# Designing a minibinder for an F-box protein

Oily side chains gain from being buried, while charged ones resist leaving water unless they find a partner. This largely helical site, on an F-box domain-containing protein from Tulosesus angulatus, mixes both kinds, and a 64-residue minibinder has to accommodate them together. All structures and binding changes here come from computation, not measurement.

Target: MSGHESPNIYHLLDSNVPPKPLEIPIVESRILDLVHRISELRKLEGELERHRAILSPVRRIPREVLGHIFTFLQPFEYGEKVRTAEGRKELVGLSLVCKLWHDTTLYTHELWTGLKIKPRHTIETLQPVEAWFSHTGSLRRRLQYDGWHLDDFDAFYRPPPLI

Starting binder: PRFRFIKRPGGPRRPLTGEELEEMEELYYYYLGYGYYDEELEEDDVSYEEFKEYYNNYLNANYF

The two are predicted to dock like this:
């Protein structure tokens, strides 16, 4: 009986005593079990959140109304009708809240109608600007330049390209 | 004043499809202003791998 008692690890939880060699596999097995159980709990938390979302009253807001709300949440700065870098980053962030908000943001064409750029390098392609303005539908588009190379060519407001 | 991306607890994570990866990268280009802005990456900007996590989170958020 002595020296060969059933190994357990309870004394290790309440002390700073190092584990004996035969205790190490027991501790490791317990750690793996706890990791697995935490993974299962995380799955249940996700399922709970998805079920709570079913009851959300936001689901009853018509998409056009939600889009209109977004135009107030993401206004253009001070009547310039173009987005700066911070406004651009905020608009992208709005599109990553959930699937409904993603679709609403991308299909609320007014949000995408103005863009301010500040290039410090030679402009290599218009493709990223064209992609941005692809979300505007038939709305009028505004592009404003503001960069150290373009500071020699006054930043100006002009009609969007037909691309 | 930086926009903070939303993290949600416990949602399932899976690899992005090719189409999802393309959309994620397009949105990241909008975020950075790649090719047309002198502000391609600021100290407080979200990295590519962080943005990919936020995009994956949005895909699994059926919130609403």
């Amino acid at each position: 009986m002595s020296g060969h008692e059933s190994p357990n690890i309870y004394h290790l939880l309440d002390s700073n005593v190092p584990p004996k060699p035969l205790e190490i596999p027991i501790v490791e097995s317990r750690i793996l079990d706890l990791v697995h159980r935490i993974s299962e709990l995380r799955k249940l938390e996700g399922e709970l959140e998805r079920h709570r979302a079913i009851l959300s009253p936001v689901r009853r807001i018509p998409r056009e109304v939600l889009g209109h709300i977004f135009t107030f949440l993401q206004p253009f700065e001070y009547g310039e009708k173009v987005r700066t870098a911070e406004g651009r980053k905020e608009l992208v962030g709005l599109s990553l809240v959930c699937k409904l908000w993603h679709d609403t943001t991308l299909y609320t064409h007014e949000l995408w109608t103005g863009l301010k750029i500040k290039p410090r390098h030679t402009i290599e392609t218009l493709q990223p600007v064209e992609a941005w303005f692809s979300h505007t539908g038939s709305l009028r588009r505004r592009l404003q330049y503001d960069g150290w190379h373009l500071d020699d060519f006054d930043a100006f407001y002009r009609p969007p390209p037909l691309i | 004043p930086r926009f903070r991306f939303i993290k949600r607890p416990g949602g399932p994570r899976r690899p992005l499809t090719g189409e999802e990866l393309e959309e994620m990268e397009e949105l990241y280009y909008y975020y950075l202003g790649y090719g047309y802005y002198d502000e391609e990456l600021e100290e407080d900007d979200v990295s590519y791998e962080e943005f990919k996590e936020y995009y994956n989170n949005y895909l699994n958020a059926n919130y609403f």

Every replacement is in the binder. Each mutant is made from and compared with the reference, the best design so far.

## 1. Do proline 1 to threonine and tyrosine 37 to tryptophan weaken the interaction?

No, predicted binding is essentially unaffected. Both residues at position 1 only graze the target. The larger ring at 37 meets the same target residues as before, Arg88, Leu115 and Ile117.

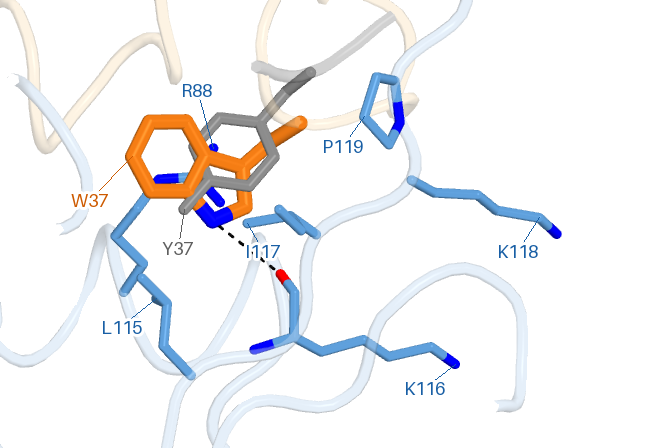
Tyrosine 37 to tryptophan near target Arg88, Leu115 and Ile117, with the old side chain gray, the new orange and target residues blue. Throughout, dashed lines are the polar contacts of just the one model drawn; the text follows the consensus of the predictions, so the two can differ.

## 2. What is the expected affinity change for phenylalanine 51 to arginine?

A large decrease, with no reliable bound structure. Phe51, in the binder's second helix, rests against target Val92 and Leu96. That oily patch probably cannot accommodate a charge.

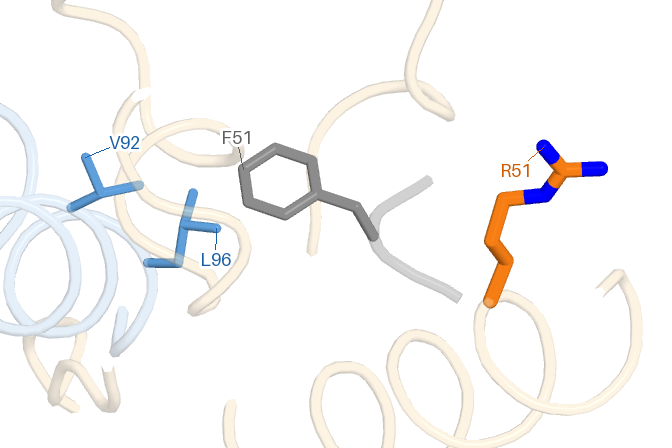
Phenylalanine 51 to arginine, laid onto the earlier pose, near target Val92 and Leu96.

## 3. Should I prioritize leucine 32 to tyrosine?

No, predicted binding falls sharply and the binder's placement becomes uncertain. Leu32, in the first helix, hydrogen-bonds to target Arg88 through its backbone. Tyrosine could do likewise, so its bulk may be the problem.

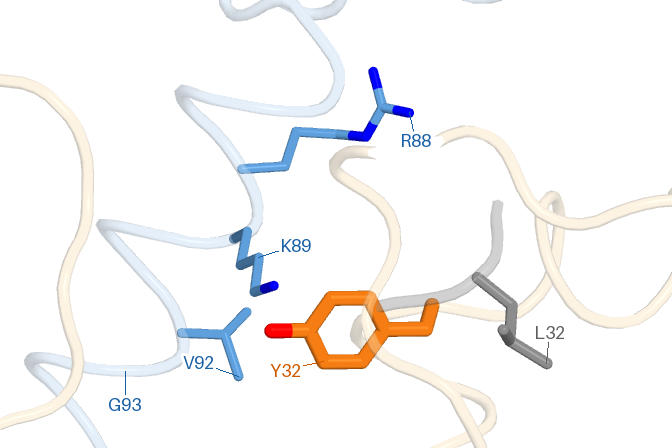
Leucine 32 to tyrosine near target Arg88, Lys89 and Val92.

## 4. What's the verdict on tyrosine 58 to serine with leucine 59 to tyrosine?

Indifferent: no real change in predicted binding. In the second helix, Tyr58 contacts target Leu96, Cys98, Lys99 and His102, while serine keeps only Cys98. The new Tyr59 reaches target Lys99 and may compensate.

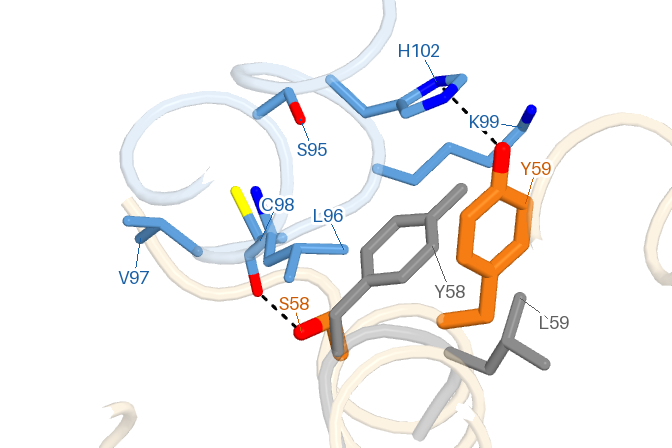
Tyrosine 58 to serine and leucine 59 to tyrosine near target Leu96, Cys98, Lys99 and His102.

## 5. Do glutamate 23 to leucine, tyrosine 30 to arginine and phenylalanine 64 to tyrosine weaken the interaction?

Yes, greatly in the prediction, which yields no dependable complex. In the reference, Glu23 hydrogen-bonds to target His102, Tyr30 nestles among target Trp112, Ala131, Trp132 and His135, and Phe64 lies against target Val58, Cys98 and Trp101. Burying arginine could be costly, but no replacement can be singled out.

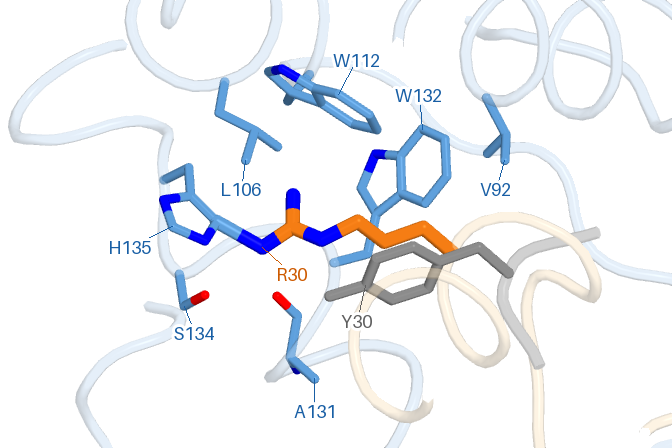
Tyrosine 30 to arginine near target Trp112, Trp132 and His135.

## 6. What affinity change is expected for tyrosine 30 to methionine?

None to speak of. This first-helix position loses its hydrogen bonds to target Ala131 and His135 but still touches Trp112, Ala131 and Trp132. A flexible, oily chain apparently serves as well as the ring.

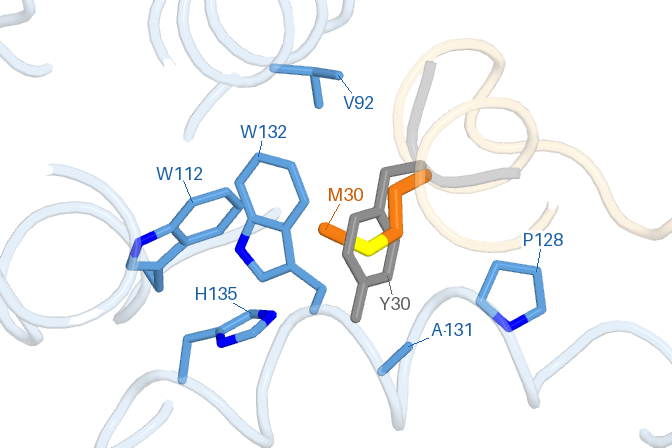
Tyrosine 30 to methionine near target Trp112, Ala131 and Trp132.

## 7. Should I prioritize leucine 27 to valine with tyrosine 58 to valine?

No, predicted binding falls. Position 27 only skims the target either way, while Val58 retains target Leu96 but loses Cys98, Lys99 and His102. The binder also shifts. Lost packing may contribute, as may valine's poor fit in helices.

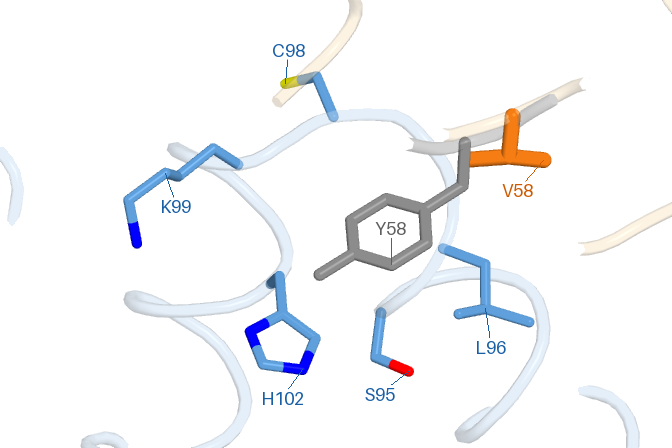
Tyrosine 58 to valine near target Leu96, Lys99 and His102.

## 8. What's the verdict on proline 9 to valine?

Indifferent: computed binding holds steady. Both loop residues merely brush the target around Glu45 and Gly46, so valine presumably buries little.

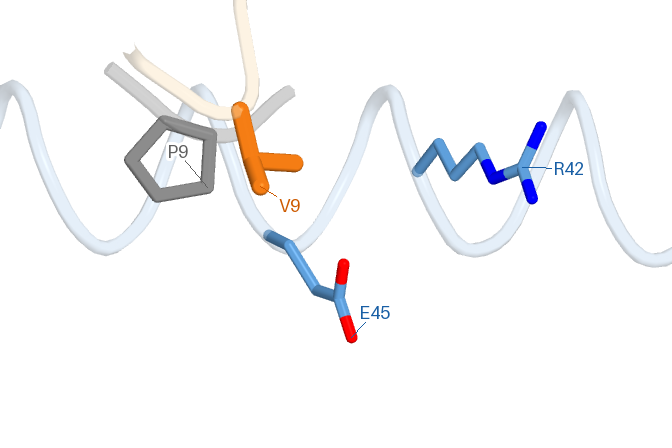
Proline 9 to valine near target Arg42 and Glu45.

## 9. Do proline 12 to arginine and glutamate 23 to leucine weaken the interaction?

Yes, the modelled interaction weakens. Pro12, in a loop, grazes target Arg50, whereas Arg12 finds no lasting partner. Leu23, in the first helix, gives up the hydrogen bond to target His102. That loss or repulsion between the arginines could be responsible.

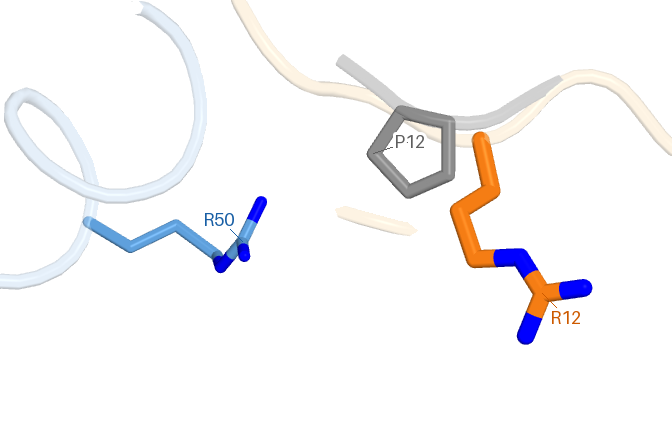
Proline 12 to arginine near target Arg50.

## 10. What affinity change is expected for glutamate 23 to tyrosine, tyrosine 31 to glutamine and aspartate 38 to tyrosine?

A large decrease, leaving no trustworthy binding arrangement. In the reference, Glu23 bonds to target His102, Tyr31 lies against target Lys89 and Val92, and Asp38 pairs backbones with target Lys118. Losing the ring at 31 or the two negative charges might matter, but the effects cannot be separated.

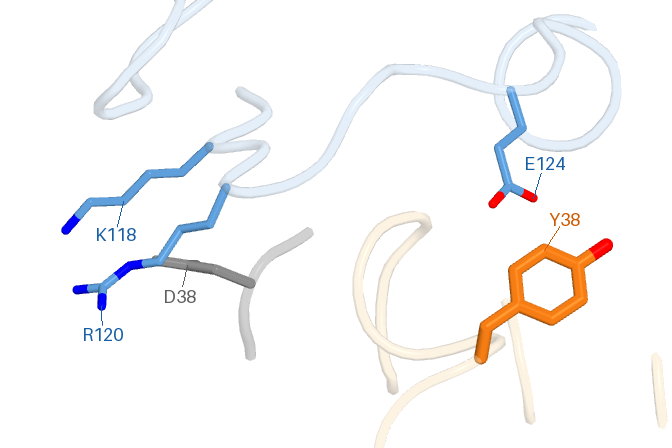
Aspartate 38 to tyrosine, laid onto the earlier pose, near target Lys118, Arg120 and Glu124.

## 11. Should I prioritize asparagine 62 to histidine with phenylalanine 64 to valine?

There is no particular reason to; predicted binding is unchanged. In the binder's tail, position 62 trades a backbone hydrogen bond to target Arg59 for contact with Arg50. Val64 loses the ring's packing against target Val58, Cys98 and Trp101, which seems dispensable in this combination.

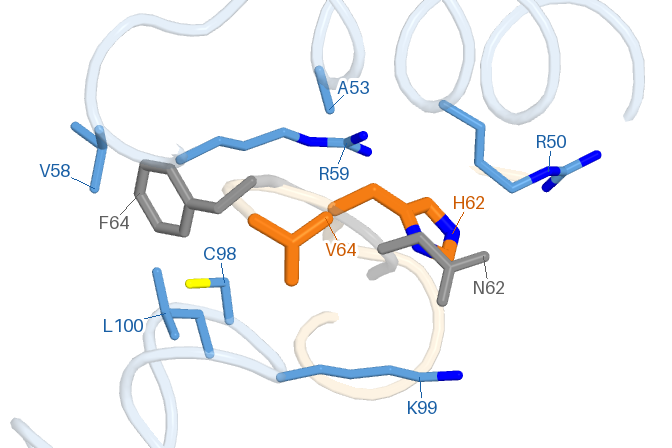
Asparagine 62 to histidine and phenylalanine 64 to valine near target Arg50, Val58 and Arg59.

## 12. What's the verdict on tyrosine 30 to glutamate?

Indifferent: predicted binding is about the same. Glutamate loses target Trp112 but keeps Ala131, Trp132 and a hydrogen bond to His135, which may offset the cost of its charge. Like methionine, it preserves the backbone bond to target Arg88.

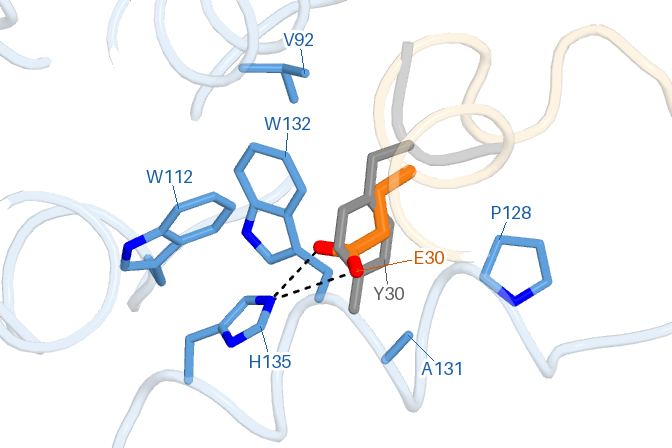
Tyrosine 30 to glutamate near target Ala131, Trp132 and His135.

## 13. Do glutamate 26 to tyrosine, tyrosine 36 to tryptophan and tyrosine 37 to tryptophan weaken the interaction?

No, the computed interaction is essentially unaffected, although the binder shifts. Tyr26 settles against target Ala131, and Trp37 adds target Pro128, Val129 and a backbone bond to Lys118. Trp36 loses target Ile117, Leu126 and a hydrogen bond to Thr125. Gains and losses may cancel.

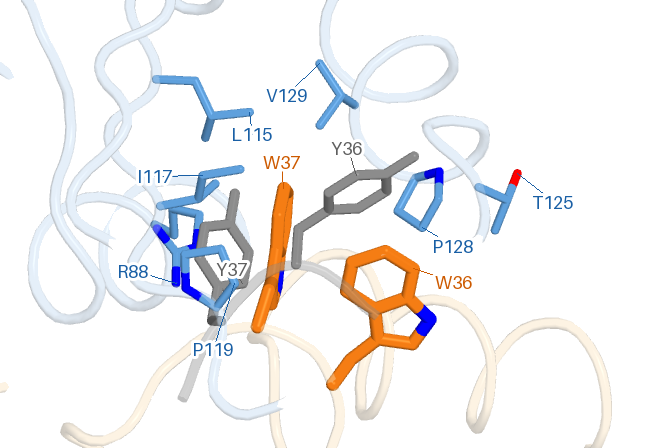
Tyrosines 36 and 37 to tryptophan near target Ile117, Thr125, Pro128 and Val129.

## 14. What affinity change is expected for proline 12 to glutamate?

An increase, so this mutant becomes the reference. Proline's faint touch on target Arg50 disappears and Glu12 holds no stable contact, so direct contacts do not explain the gain. Attraction to nearby positive charges or a freer loop might. The binder's tail also gains packing against target Arg50, Val97 and Lys99.

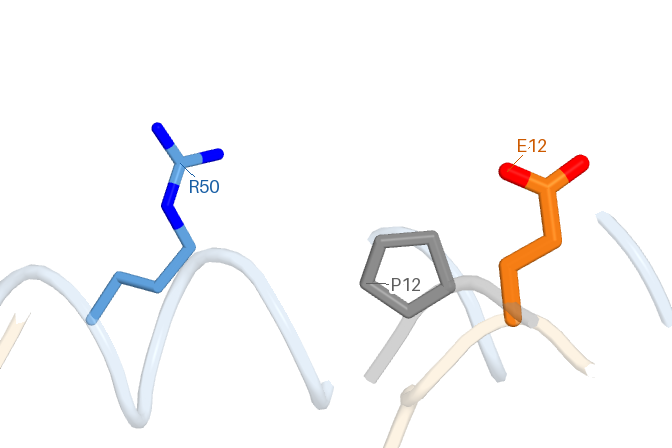
Proline 12 to glutamate near target Arg50.

## 15. Should I prioritize tyrosine 58 to glutamine?

No, predicted binding falls. Glutamine keeps target Leu96 and bonds to the Val97 backbone, but loses Cys98, Lys99 and His102. The ring's broad coverage seems valuable, though serine was tolerated here alongside a new tyrosine at 59.

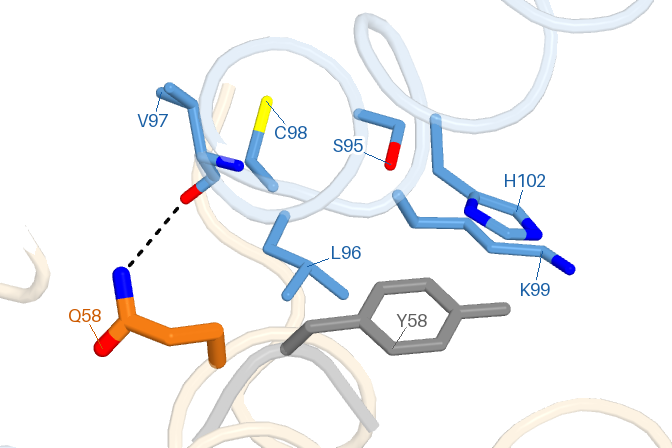
Tyrosine 58 to glutamine near target Leu96, Val97 and His102.

## 16. What's the verdict on leucine 32 to alanine with asparagine 62 to aspartate?

Favorable: predicted binding is stronger, and both replacements enter the reference. Ala32 loses the backbone bond to target Arg88. Asn62, which by now hydrogen-bonds to target Lys99, gives way to an aspartate that forms a salt bridge with it and a backbone bond to Leu100. Charge pairing plausibly helps, though neither replacement is tested alone.

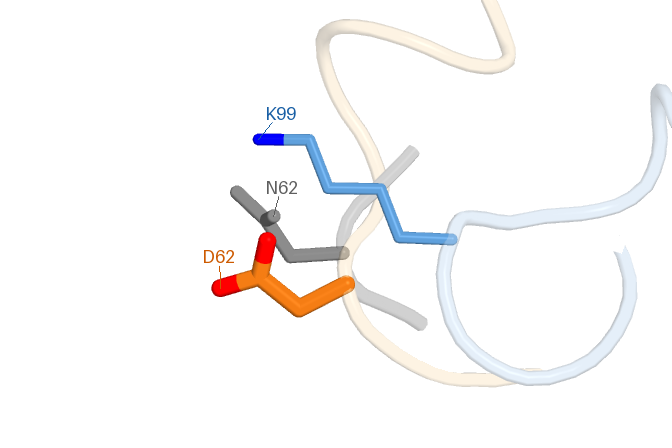
Asparagine 62 to aspartate near target Lys99.

## 17. Do tyrosine 36 to valine, tyrosine 37 to phenylalanine and leucine 41 to proline weaken the interaction?

No, the predicted interaction tightens, and all three are kept. In the current reference, both loop tyrosines have largely lost touch with the target. Val36 now meets target Ile123 and Pro128, while Phe37 meets Arg88, Leu115, Pro128 and Val129 and pairs backbones with Lys118. Position 41 makes no lasting contact either way. Together, the replacements may seat the loop better on this mostly oily surface.

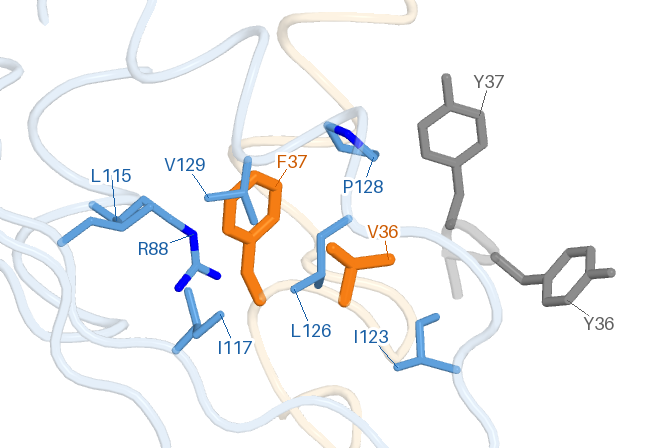
Tyrosine 36 to valine and tyrosine 37 to phenylalanine near target Leu115, Ile123 and Pro128, with the old binder laid onto the new pose.

## What does this target want from a binder?

The best design carries Glu12, Ala32, Val36, Phe37, Pro41 and Asp62. It is predicted to bind far better than the start, with a confidently modelled interface.

Final binder: PRFRFIKRPGGERRPLTGEELEEMEELYYYYAGYGVFDEEPEEDDVSYEEFKEYYNNYLNADYF

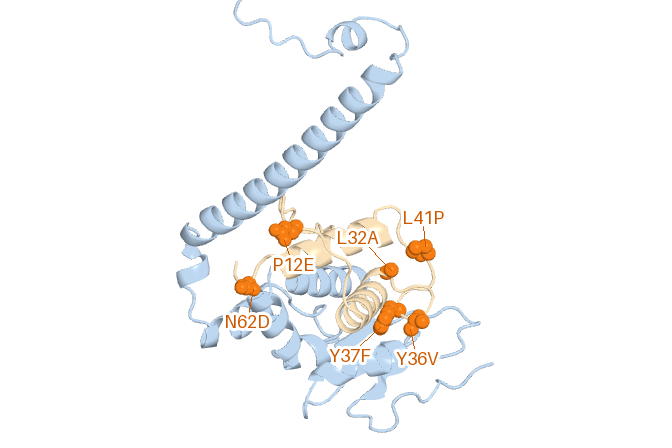
The final complex, with the target pale blue, the binder pale orange and side chains that differ from the start as orange spheres.

The predictions favor an oily center, with binder Phe51 against target Val92 and Leu96, and Tyr58 spanning target Leu96, Cys98, Lys99 and His102. Binder Tyr31 and Glu23 are retained but never tested alone. Position 30, beside target Trp132, accepts tyrosine, methionine or glutamate despite its extensive contacts.

Around that center, they favor nonpolar binder residues at 36 and 37 near target Pro128, and acidic ones at 12 and 62, the latter paired with target Lys99. Support for 36, 37 and 62 comes from combined replacements.

They disfavor arginine at binder position 51, tyrosine at 32 and glutamine at 58. Simply enlarging the rings at 36 and 37 brings no predicted gain in the combinations tried.